Antibody mutations against 6,7-dimethyl-8-ribityllumazine synthase

The target is 6,7-dimethyl-8-ribityllumazine synthase from Pseudomonadota.

Target sequence: MKKITVDLNGKDLRIGIVLSRFNSNIGEGLLKACVDQLHKLGVADDDITLATVPGALEAPAILLQMADSEQFDGLIALGAVIRGETYHFEVVSNESARGISDVQLSTGIPIANAILTTENDEQAEARVAVKGAEAADVVVEMINLLKQL

Starting antibody Fv, numbered sequentially along each chain: VH: QVQLQESGPGLVKPSETLSLTCTVSGYSISSGSYSGWIRQPPGKGLEWIGSIFVNEITFYNPSLKTRVTISVDTSKNQFSLKLSSVTAADTAVYYCARVSYLDSSEGRSSVNAFAIWGQGTMVTVSS VL: QSALTQPPSASGSPGQSVTISCTGTSSINFGYFYASWYQQHPGKAPKLMIYEDSKRPSGVPDRFSGSKSGNTASLTVSGLQAEDEADYYCSSVDSDFNRVFGGGTKLTVL

The predicted pose of the binder on its target:
Amino acid sequence: MKKITVDLNGKDLRIGIVLSRFNSNIGEGLLKACVDQLHKLGVADDDITLATVPGALEAPAILLQMADSEQFDGLIALGAVIRGETYHFEVVSNESARGISDVQLSTGIPIANAILTTENDEQAEARVAVKGAEAADVVVEMINLLKQL
Amino acid sequence: QVQLQESGPGLVKPSETLSLTCTVSGYSISSGSYSGWIRQPPGKGLEWIGSIFVNEITFYNPSLKTRVTISVDTSKNQFSLKLSSVTAADTAVYYCARVSYLDSSEGRSSVNAFAIWGQGTMVTVSS
Amino acid sequence: QSALTQPPSASGSPGQSVTISCTGTSSINFGYFYASWYQQHPGKAPKLMIYEDSKRPSGVPDRFSGSKSGNTASLTVSGLQAEDEADYYCSSVDSDFNRVFGGGTKLTVL
């Protein structure tokens, strides 16, 4: 069996990040953890581009523009959707994720989706460090995997 | 009702470590959010020192980064500030502060600004 | 020097409107991050007046309003009252995720 090995070398990779401003304190924490991890993987700071959007529903549109620009090797979506009183949580959570998946599959660019969808504040805060860093790992691994196919 | 109260020595000698504690009442800090330390020298403006999420992510003012440690003690419902190698320039009123969350039609939303402040404590650095 | 620039003073007569500006630098782009505004009376802790550019916390009168255009945030105090005399600070986040306060504006009610 021929195995393609995991490659987490971020050197020379160009990363686009879309950050949702809704629950922006969570987003700021995610971004710090993500950028710190990208740097540890060897991604240069000048090779990271950040755009912000009002909320998770707006992220797919900007991710599509970034993908179509051909300026990036991979993309990351960051943010938090926390359940409130209404069905709005399910609508935002599901349609944001569907839109991001549609962009990835239609353009072929790898997108790490780290827009948190949680039942409460505590769940989101507990996941900031782990999910921020995981997004960096995922996008770098996926970029390098695609290069080997 | 969430309340914050700073405590610690009001006088610190030069070259020593300034150590302050913010005690939180009215909620559990383990379910808390972004908390920070801000200082204000007499007659001067506000200066952000640093912030922490309860779980371990810290942000420090670059001008202070080599001297600052912020930590959380969930068992005591406290977060704290240590500032090493102090000089007279570190004389200030020290505030702790935090953000809060609100329910809205778009879900639960944070007030991404320091909505809740302690009363402040004066720390003087003098021989 | 703060990365957020405010005028050191502003003034107005009772009943008038005053606008305090806050201009970002290359490290703070208000197109990416929110502006907030704090009021501070002498000897008191700061009080949050505006968050997310234009939103008011509960208990803040609607004569306080915030706006943003380009890389400049503005606090407008309409219907000036004597108790509005205070220091006002804008705040935001720089490109390295650090929180920054403007230098402060002393508002005098004439």
């Amino acid at each position: 069996m021929k195995k393609i090995t995991v490659d987490l070398n971020g050197k020379d990779l160009r990363i686009g990040i879309v950050l949702s401003r809704f629950n922006s304190n969570i987003g700021e924490g995610l971004l710090k953890a993500c950028v710190d991890q990208l740097h540890k993987l060897g991604v240069a700071d000048d090779d990271i581009t950040l755009a912000t959007v009002p909320g998770a529903l707006e992220a797919p549109a900007i991710l599509l523009q970034m993908a179509d620009s051909e300026q990036f090797d991979g993309l990351i979506a960051l943010g938090a959707v926390i359940r409130g009183e209404t069905y709005h949580f399910e609508v935002v959570s599901n349609e944001s994720a569907r839109g991001i998946s549609d962009v990835q599959l239609s353009t072929g660019i790898p997108i790490a989706n780290a827009i948190l969808t949680t039942e409460n504040d505590e769940q989101a805060e507990a996941r900031v460090a782990v999910k921020g860093a995981e997004a960096a790992d995922v996008v770098v691994e996926m970029i390098n995997l695609l290069k080997q196919l | 009702q969430v309340q914050l109260q700073e405590s610690g020595p009001g006088l610190v000698k030069p070259s020593e470590t300034l150590s302050l504690t913010c005690t939180v009442s009215g909620y559990s800090i383990s379910s808390g959010s972004y908390s920070g330390w801000i200082r204000q020298p007499p007659g001067k403006g506000l200066e952000w020192i640093g912030s922490i999420f309860v779980n371990e992510i810290t942000f420090y003012n670059p001008s202070l980064k080599t001297r600052v440690t912020i930590s959380v003690d969930t068992s005591k419902n406290q977060f704290s500030l240590k500032l090493s190698s102090v000089t007279a320039a570190d004389t200030a009123v020290y505030y702790c502060a935090r953000v809060s969350y609100l329910d809205s039609s778009e879900g639960r939303s944070s007030v991404n600004a320091f909505a809740i402040w302690g009363q402040g404590t004066m720390v003087t650095v003098s021989s | 020097q703060s990365a957020l620039t405010q005028p050191p003073s502003a003034s107005g007569s009772p009943g008038q409107s005053v606008t305090i500006s806050c201009t970002g630098t290359s490290s703070i782009n208000f197109g990416y991050f929110y502006a907030s505004w704090y009021q501070q009376h002498p000897g008191k802790a700061p009080k949050l007046m505006i968050y997310e550019d234009s939103k008011r916390p509960s208990g803040v009168p609607d004569r306080f309003s915030g706006s943003k255009s380009g890389n400049t945030a503005s606090l407008t105090v309409s219907g000036l009252q004597a108790e509005d005399e205070a220091d006002y600070y804008c705040s935001s986040v720089d490109s390295d995720f650090n929180r920054v306060f403007g230098g402060g504006t002393k508002l005098t009610v004439l």

All structures and binding outcomes here are computed predictions, not laboratory measurements.

Problem. In trial 1, how does predicted binding shift, if at all, when the starting design takes heavy F59→W / light V93→L?

Solution. It hardly shifts. In CDR-H2, heavy F59 rests against target K32, and the larger tryptophan also covers G29 on the same helix. In CDR-L3, leucine packs against target E28, which valine only grazes. The added contact brings no clear gain, so the starting design remains the working design.

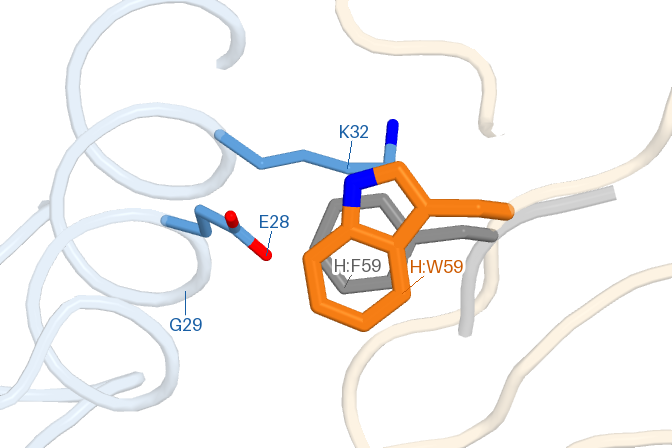
Heavy F59→W beside target E28, G29 and K32, with the old side chain gray, the new one orange and target residues blue. The close-ups each come from a single predicted structure, whose polar contacts are dashed; the text counts only contacts that most of the models share.

Problem. Trial 2 makes heavy F59→W alone. True or false: the variant and the working design are predicted to bind about equally.

Solution. True. The tryptophan spans target E28, G29 and K32, but light F97 trades target K32 for L19 and E28, and light Y32 loses target T52. These rearrangements may offset the broader coverage. The mutation is set aside.

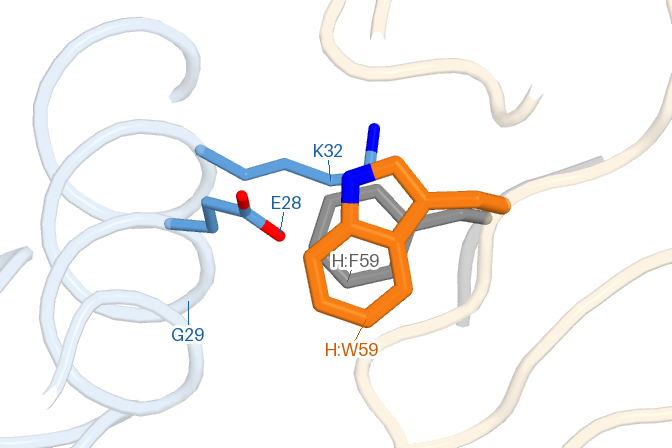
Heavy F59→W with target E28, G29 and K32.

Problem. Would heavy F53→Y, in trial 3, be worth keeping for predicted binding?

Solution. No, predicted binding declines. Heavy F53 in CDR-H2 lies against target N25, I26, G29 and E125, whereas tyrosine holds only I26 and G29. The added hydroxyl may be hard to accommodate between these helices, and a new hydrogen bond from heavy Y27 to target E125 does not compensate. F53 stays.

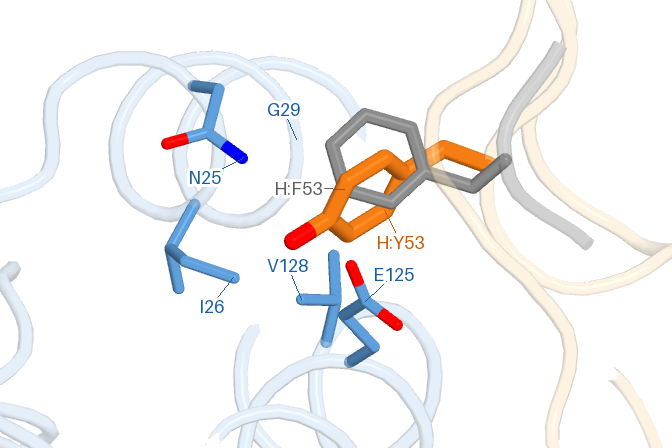
Heavy F53→Y among target N25, I26, G29, E125 and V128.

Problem. Does light Y32→L, in trial 4, make a better or a worse predicted binder?

Solution. A better one. Light Y32 in CDR-L1 lies along the target strand at L50, A51 and T52, while leucine keeps only T52. The contacts do not explain the gain, though a smaller aliphatic side chain may sit more easily against the strand. Light L32 enters the working design.

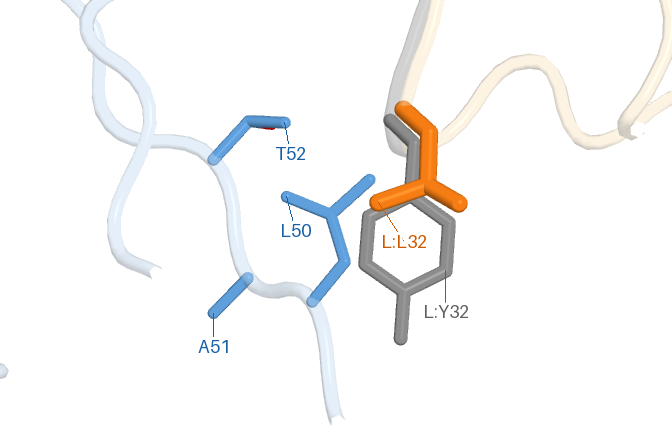
Light Y32→L beside target L50, A51 and T52.

Problem. Which way, if any, does predicted binding move in trial 5, with heavy T58→S / light L32→A?

Solution. It moves downward. Heavy 58 only brushes target K32 as either threonine or serine. Light alanine gives up leucine's packing on target T52 and merely skims R21 and T52. Alanine may be too short, although the paired mutations cannot be separated. Neither is kept.

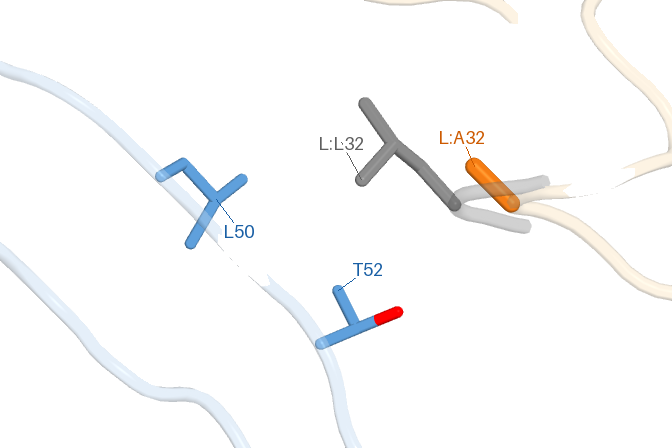
Light L32→A near target L50 and T52.

Problem. Trial 6 introduces heavy F59→D / heavy S110→T. True or false: predicted binding stays about the same.

Solution. False; it is far worse. Beforehand, heavy F59 packs against target K32, and heavy S110 in CDR-H3 hydrogen-bonds to target N25 and, through its backbone, N23. The variant has no reliable modelled placement, so its contacts are unknown. Replacing a ring with a negative charge near target E28 could hurt, as could crowding the serine's site with a methyl group. Both are dropped.

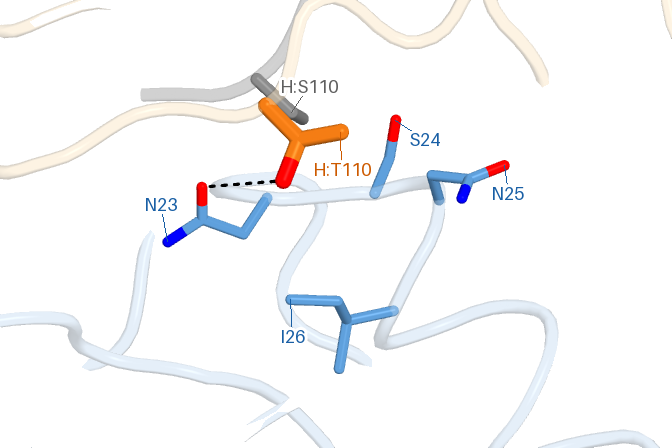
Heavy S110→T with target N23, S24, N25 and I26.

Problem. If trial 7's heavy F59→W / light F97→L were adopted, would predicted binding benefit?

Solution. Yes, it improves. Heavy W59 extends from target K32 to E28 and G29. Light 97 in CDR-L3 keeps target L31 and exchanges K32 for E28, and light L32 gains a backbone hydrogen bond to target T52. Tryptophan alone was neutral earlier, so the smaller leucine may let both residues share the helix, but it is not tested separately. Both join the working design.

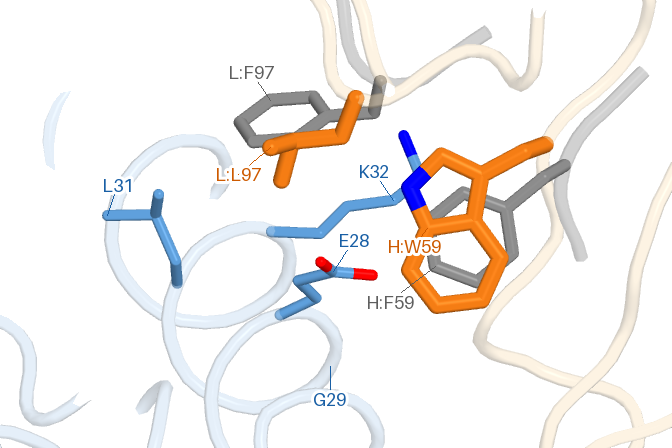
Heavy F59→W / light F97→L against target E28, G29, L31 and K32.

Problem. Trial 8 changes CDR-H3 with heavy S104→F / heavy E106→Q / heavy N112→Q. Is the predicted binder better or worse?

Solution. Much worse. Heavy S104 grazes target E85, while phenylalanine finds no stable partner. Heavy 106 loses its backbone hydrogen bond to target H88, and heavy 112 moves its hydrogen bond from target S24 to E28. Heavy R108 also loses its backbone pairing with target I82, and heavy S109 leaves target F22. This suggests a displaced loop, with no single mutation identifiable as the cause. All are discarded.

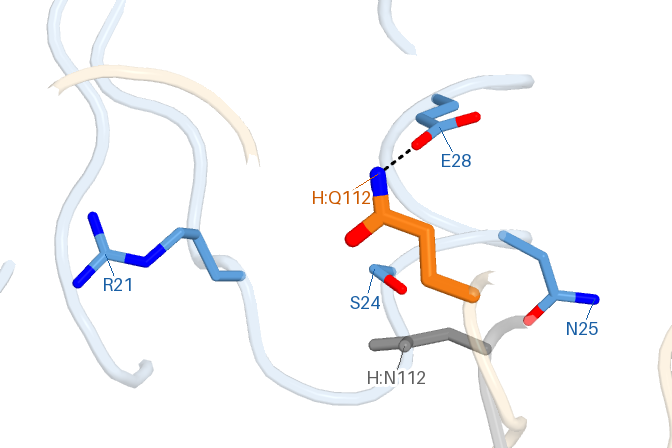
Heavy N112→Q near target R21, S24, N25 and E28.

Problem. What happens to predicted binding in trial 9, with heavy G107→I?

Solution. It falls. The CDR-H3 glycine sits lightly by target I82, G84 and H88, whereas isoleucine packs into F22, H88, F89 and V92. That looks like a good hydrophobic match, but heavy S105 loses its backbone hydrogen bond to target T86. The loop may need glycine's flexibility more than the extra packing. G107 stays.

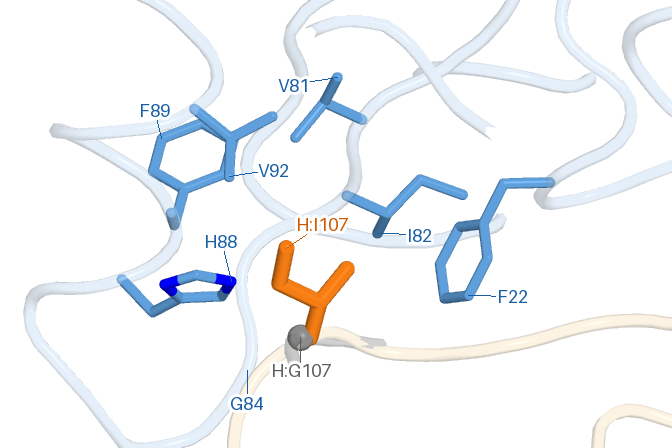
Heavy G107→I among target F22, I82, G84, H88, F89 and V92.

Problem. Trial 10 combines heavy F53→L / heavy V54→N / heavy V111→S. True or false: it matches the working design in predicted binding.

Solution. False; the variant is predicted to bind better. Heavy 53 gives up target I26 and E125 but keeps V128. Heavy V54 scarcely reaches target A129, while asparagine hydrogen-bonds to the backbone of E125. Heavy 111, previously without a partner, now brushes target S24 and N25. Heavy Y34 gains a hydrogen bond to target E28, as light R99 loses its salt bridge there. The new polar contacts may help, but credit belongs to the set, which is carried forward.

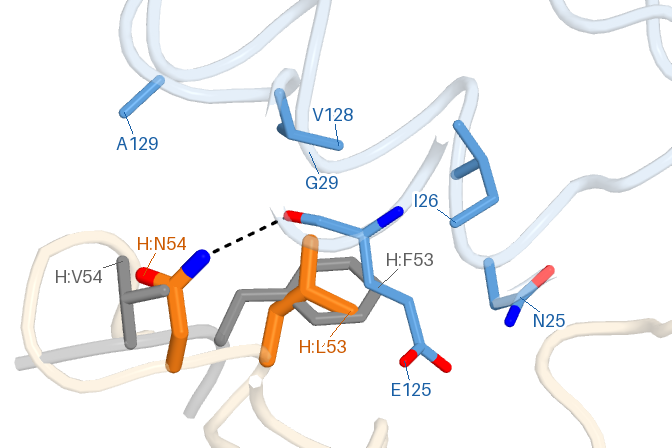
Heavy F53→L / heavy V54→N near target N25, I26, G29, E125, V128 and A129.

Problem. Are heavy S30→P / heavy N54→R / heavy R108→Y, in trial 11, worth adopting for predicted binding?

Solution. No, it weakens. Heavy 30 stays at the fringe near target E122. Heavy R54 lies against target E125 and A126 without asparagine's hydrogen bond. Heavy Y108 keeps target I82 and makes backbone hydrogen bonds there and to N23, but cannot replace arginine's salt bridge to D121. Heavy Y34 also loses its bond to target E28. These polar losses plausibly account for the decline, and the working design stands.

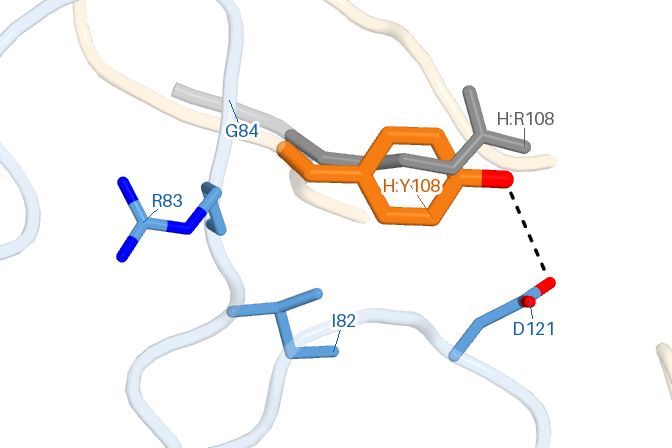
Heavy R108→Y beside target I82, R83, G84 and D121.

Problem. Trial 12 restores starting residues with heavy W59→F / light L32→Y / light L97→F. Does this give a better or a worse predicted binder?

Solution. A far worse one. Heavy F59 holds target E28 and K32 but uncovers G29. Light Y32 only skims the target strand, losing leucine's packing on A51 and T52 and the backbone hydrogen bond to T52. Light 97 touches target E28 and L31 either way. The result agrees with trials 4 and 7 without apportioning the loss. The tryptophan and both leucines stay.

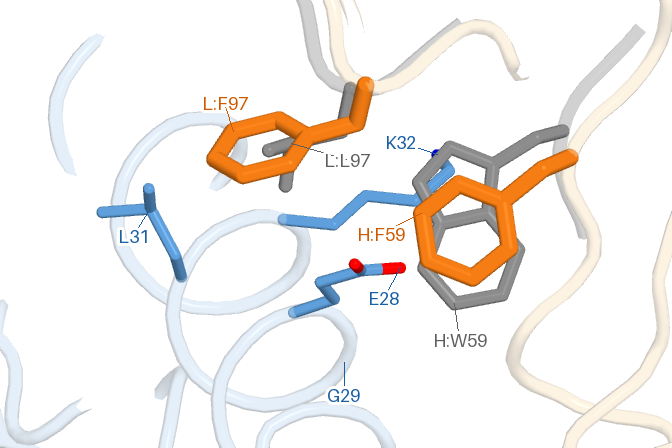
Heavy W59→F / light L97→F with target E28, G29, L31 and K32.

Problem. How does predicted binding respond to heavy S30→A in trial 13?

Solution. It is essentially unchanged. Either residue at this CDR-H1 position barely reaches target E122, so the hydroxyl seems dispensable. Nearby, heavy S33 gains hydrogen bonds to target E125, with no clear benefit. The working design keeps S30.

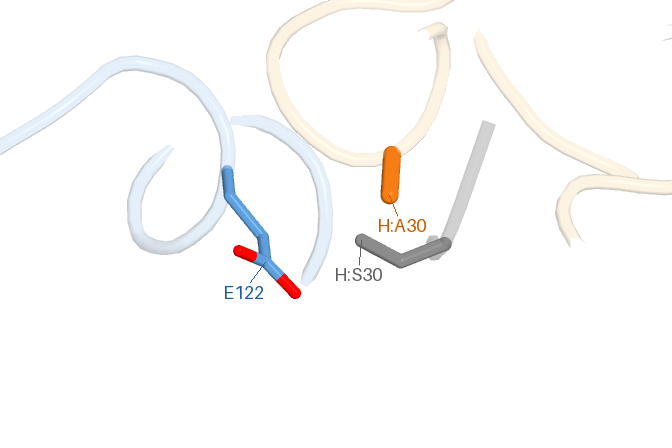
Heavy S30→A near target E122.

Problem. Trial 14 makes heavy S31→A / heavy E56→S / heavy S105→D. True or false: predicted binding is comparable to the working design's.

Solution. True. Heavy 31 loses target A126, heavy 56 loosens from target A129, and heavy 105 stays marginal near target T86, now also brushing H88. Elsewhere, contacts with target E28 are lost while others with E125 and G29 appear. These edge positions seem tolerant, at least together. Nothing is carried forward.

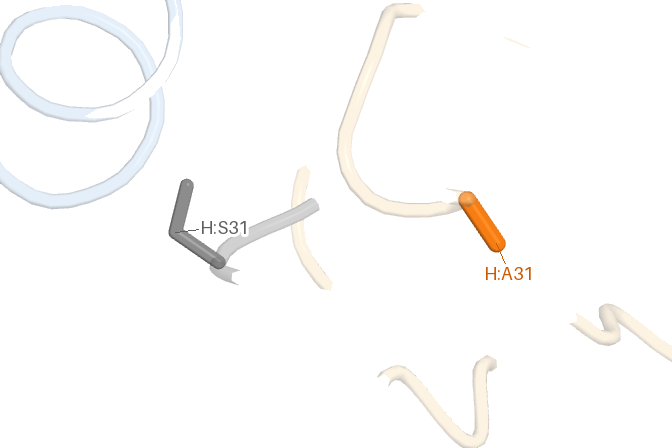
Heavy S31→A, with the old binder laid onto the new pose and no target residue close enough to draw.

Problem. Would heavy S33→G, in trial 15, be worth keeping for predicted binding?

Solution. No, it declines. The CDR-H1 serine only grazes target E125, and glycine makes a backbone hydrogen bond to it. However, neighbouring heavy Y34 loses its bond to target E28. That loss also occurs in the neutral trial 14, so it is an incomplete explanation; glycine may additionally loosen the loop. S33 stays.

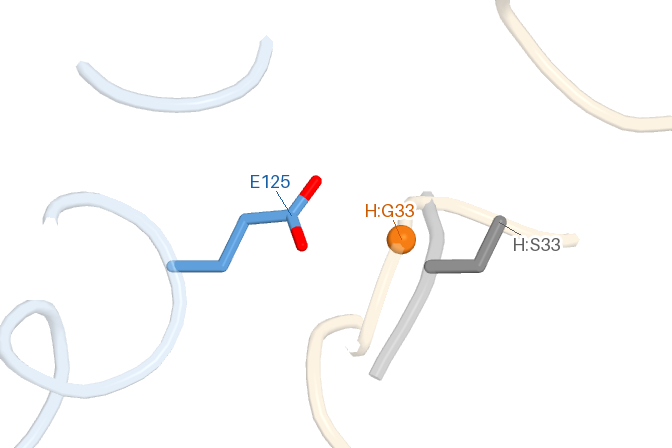
Heavy S33→G beside target E125.

Problem. Do heavy L53→V / light Y34→E / light L97→F, in trial 16, make the predicted binder better or worse?

Solution. Much worse. The shorter heavy V53 loses target V128 and barely meets E125. Light 34 trades tyrosine's packing against target R21 for a hydrogen bond to S24. Light F97 keeps target L31 but loses E28, and light L32 loses its backbone bond to target T52. Packing suffers at every mutated site, so any of them could contribute. None is kept.

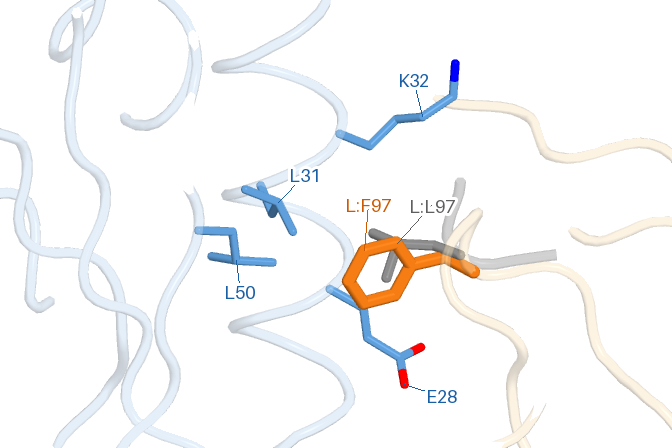
Light L97→F near target E28, L31, K32 and L50.

The best design overall comes from trial 10 and is predicted to bind far better than the start, with a confidently modelled interface. It carries heavy F53→L / V54→N / F59→W / V111→S and light Y32→L / F97→L.

Final sequence: VH: QVQLQESGPGLVKPSETLSLTCTVSGYSISSGSYSGWIRQPPGKGLEWIGSILNNEITWYNPSLKTRVTISVDTSKNQFSLKLSSVTAADTAVYYCARVSYLDSSEGRSSSNAFAIWGQGTMVTVSS VL: QSALTQPPSASGSPGQSVTISCTGTSSINFGLFYASWYQQHPGKAPKLMIYEDSKRPSGVPDRFSGSKSGNTASLTVSGLQAEDEADYYCSSVDSDLNRVFGGGTKLTVL

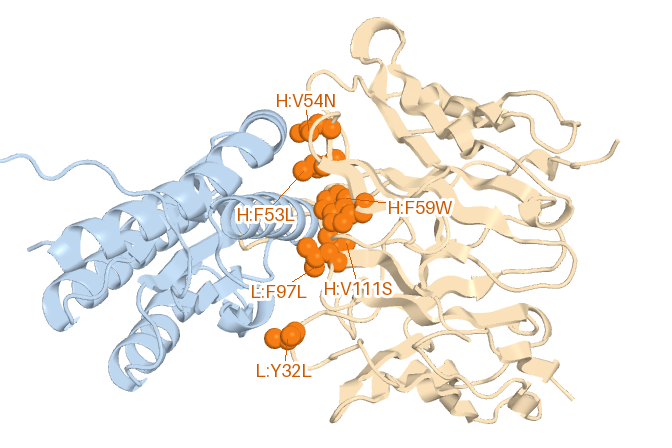
The whole final complex, with the target pale blue, the binder pale orange and side chains that differ from the start as orange spheres.

On the target helix bearing E28, G29, L31 and K32, the predictions favor a broad tryptophan at heavy 59 paired with leucine at light 97, while heavy Y34 and N112 hydrogen-bond to target E28. The target strand at A51 and T52 suits leucine at light 32, and target R21 is covered by the ring of light Y34.

Along the target helix from D121 to A129, the favored design has leucine at heavy 53 against V128, asparagine at heavy 54 bonding to the E125 backbone, tyrosine at heavy 101 bonding to E125, and arginine at heavy 108 pairing with D121. In CDR-H3, it keeps glycine at heavy 107 and serines at heavy 109 and 110 beside target F22 and N23. Heavy 30, 31, 56 and 105 appear more forgiving.

The predictions argue against tyrosine at heavy 53 or light 32, glycine at heavy 33 and isoleucine at heavy 107. Evidence from combined mutations also cautions against phenylalanine at light 97, trimming light 32 to alanine or heavy 53 to valine, placing acids at heavy 59 or light 34, and removing the charge at heavy 108. Throughout, added contact alone is a poor guide to predicted binding.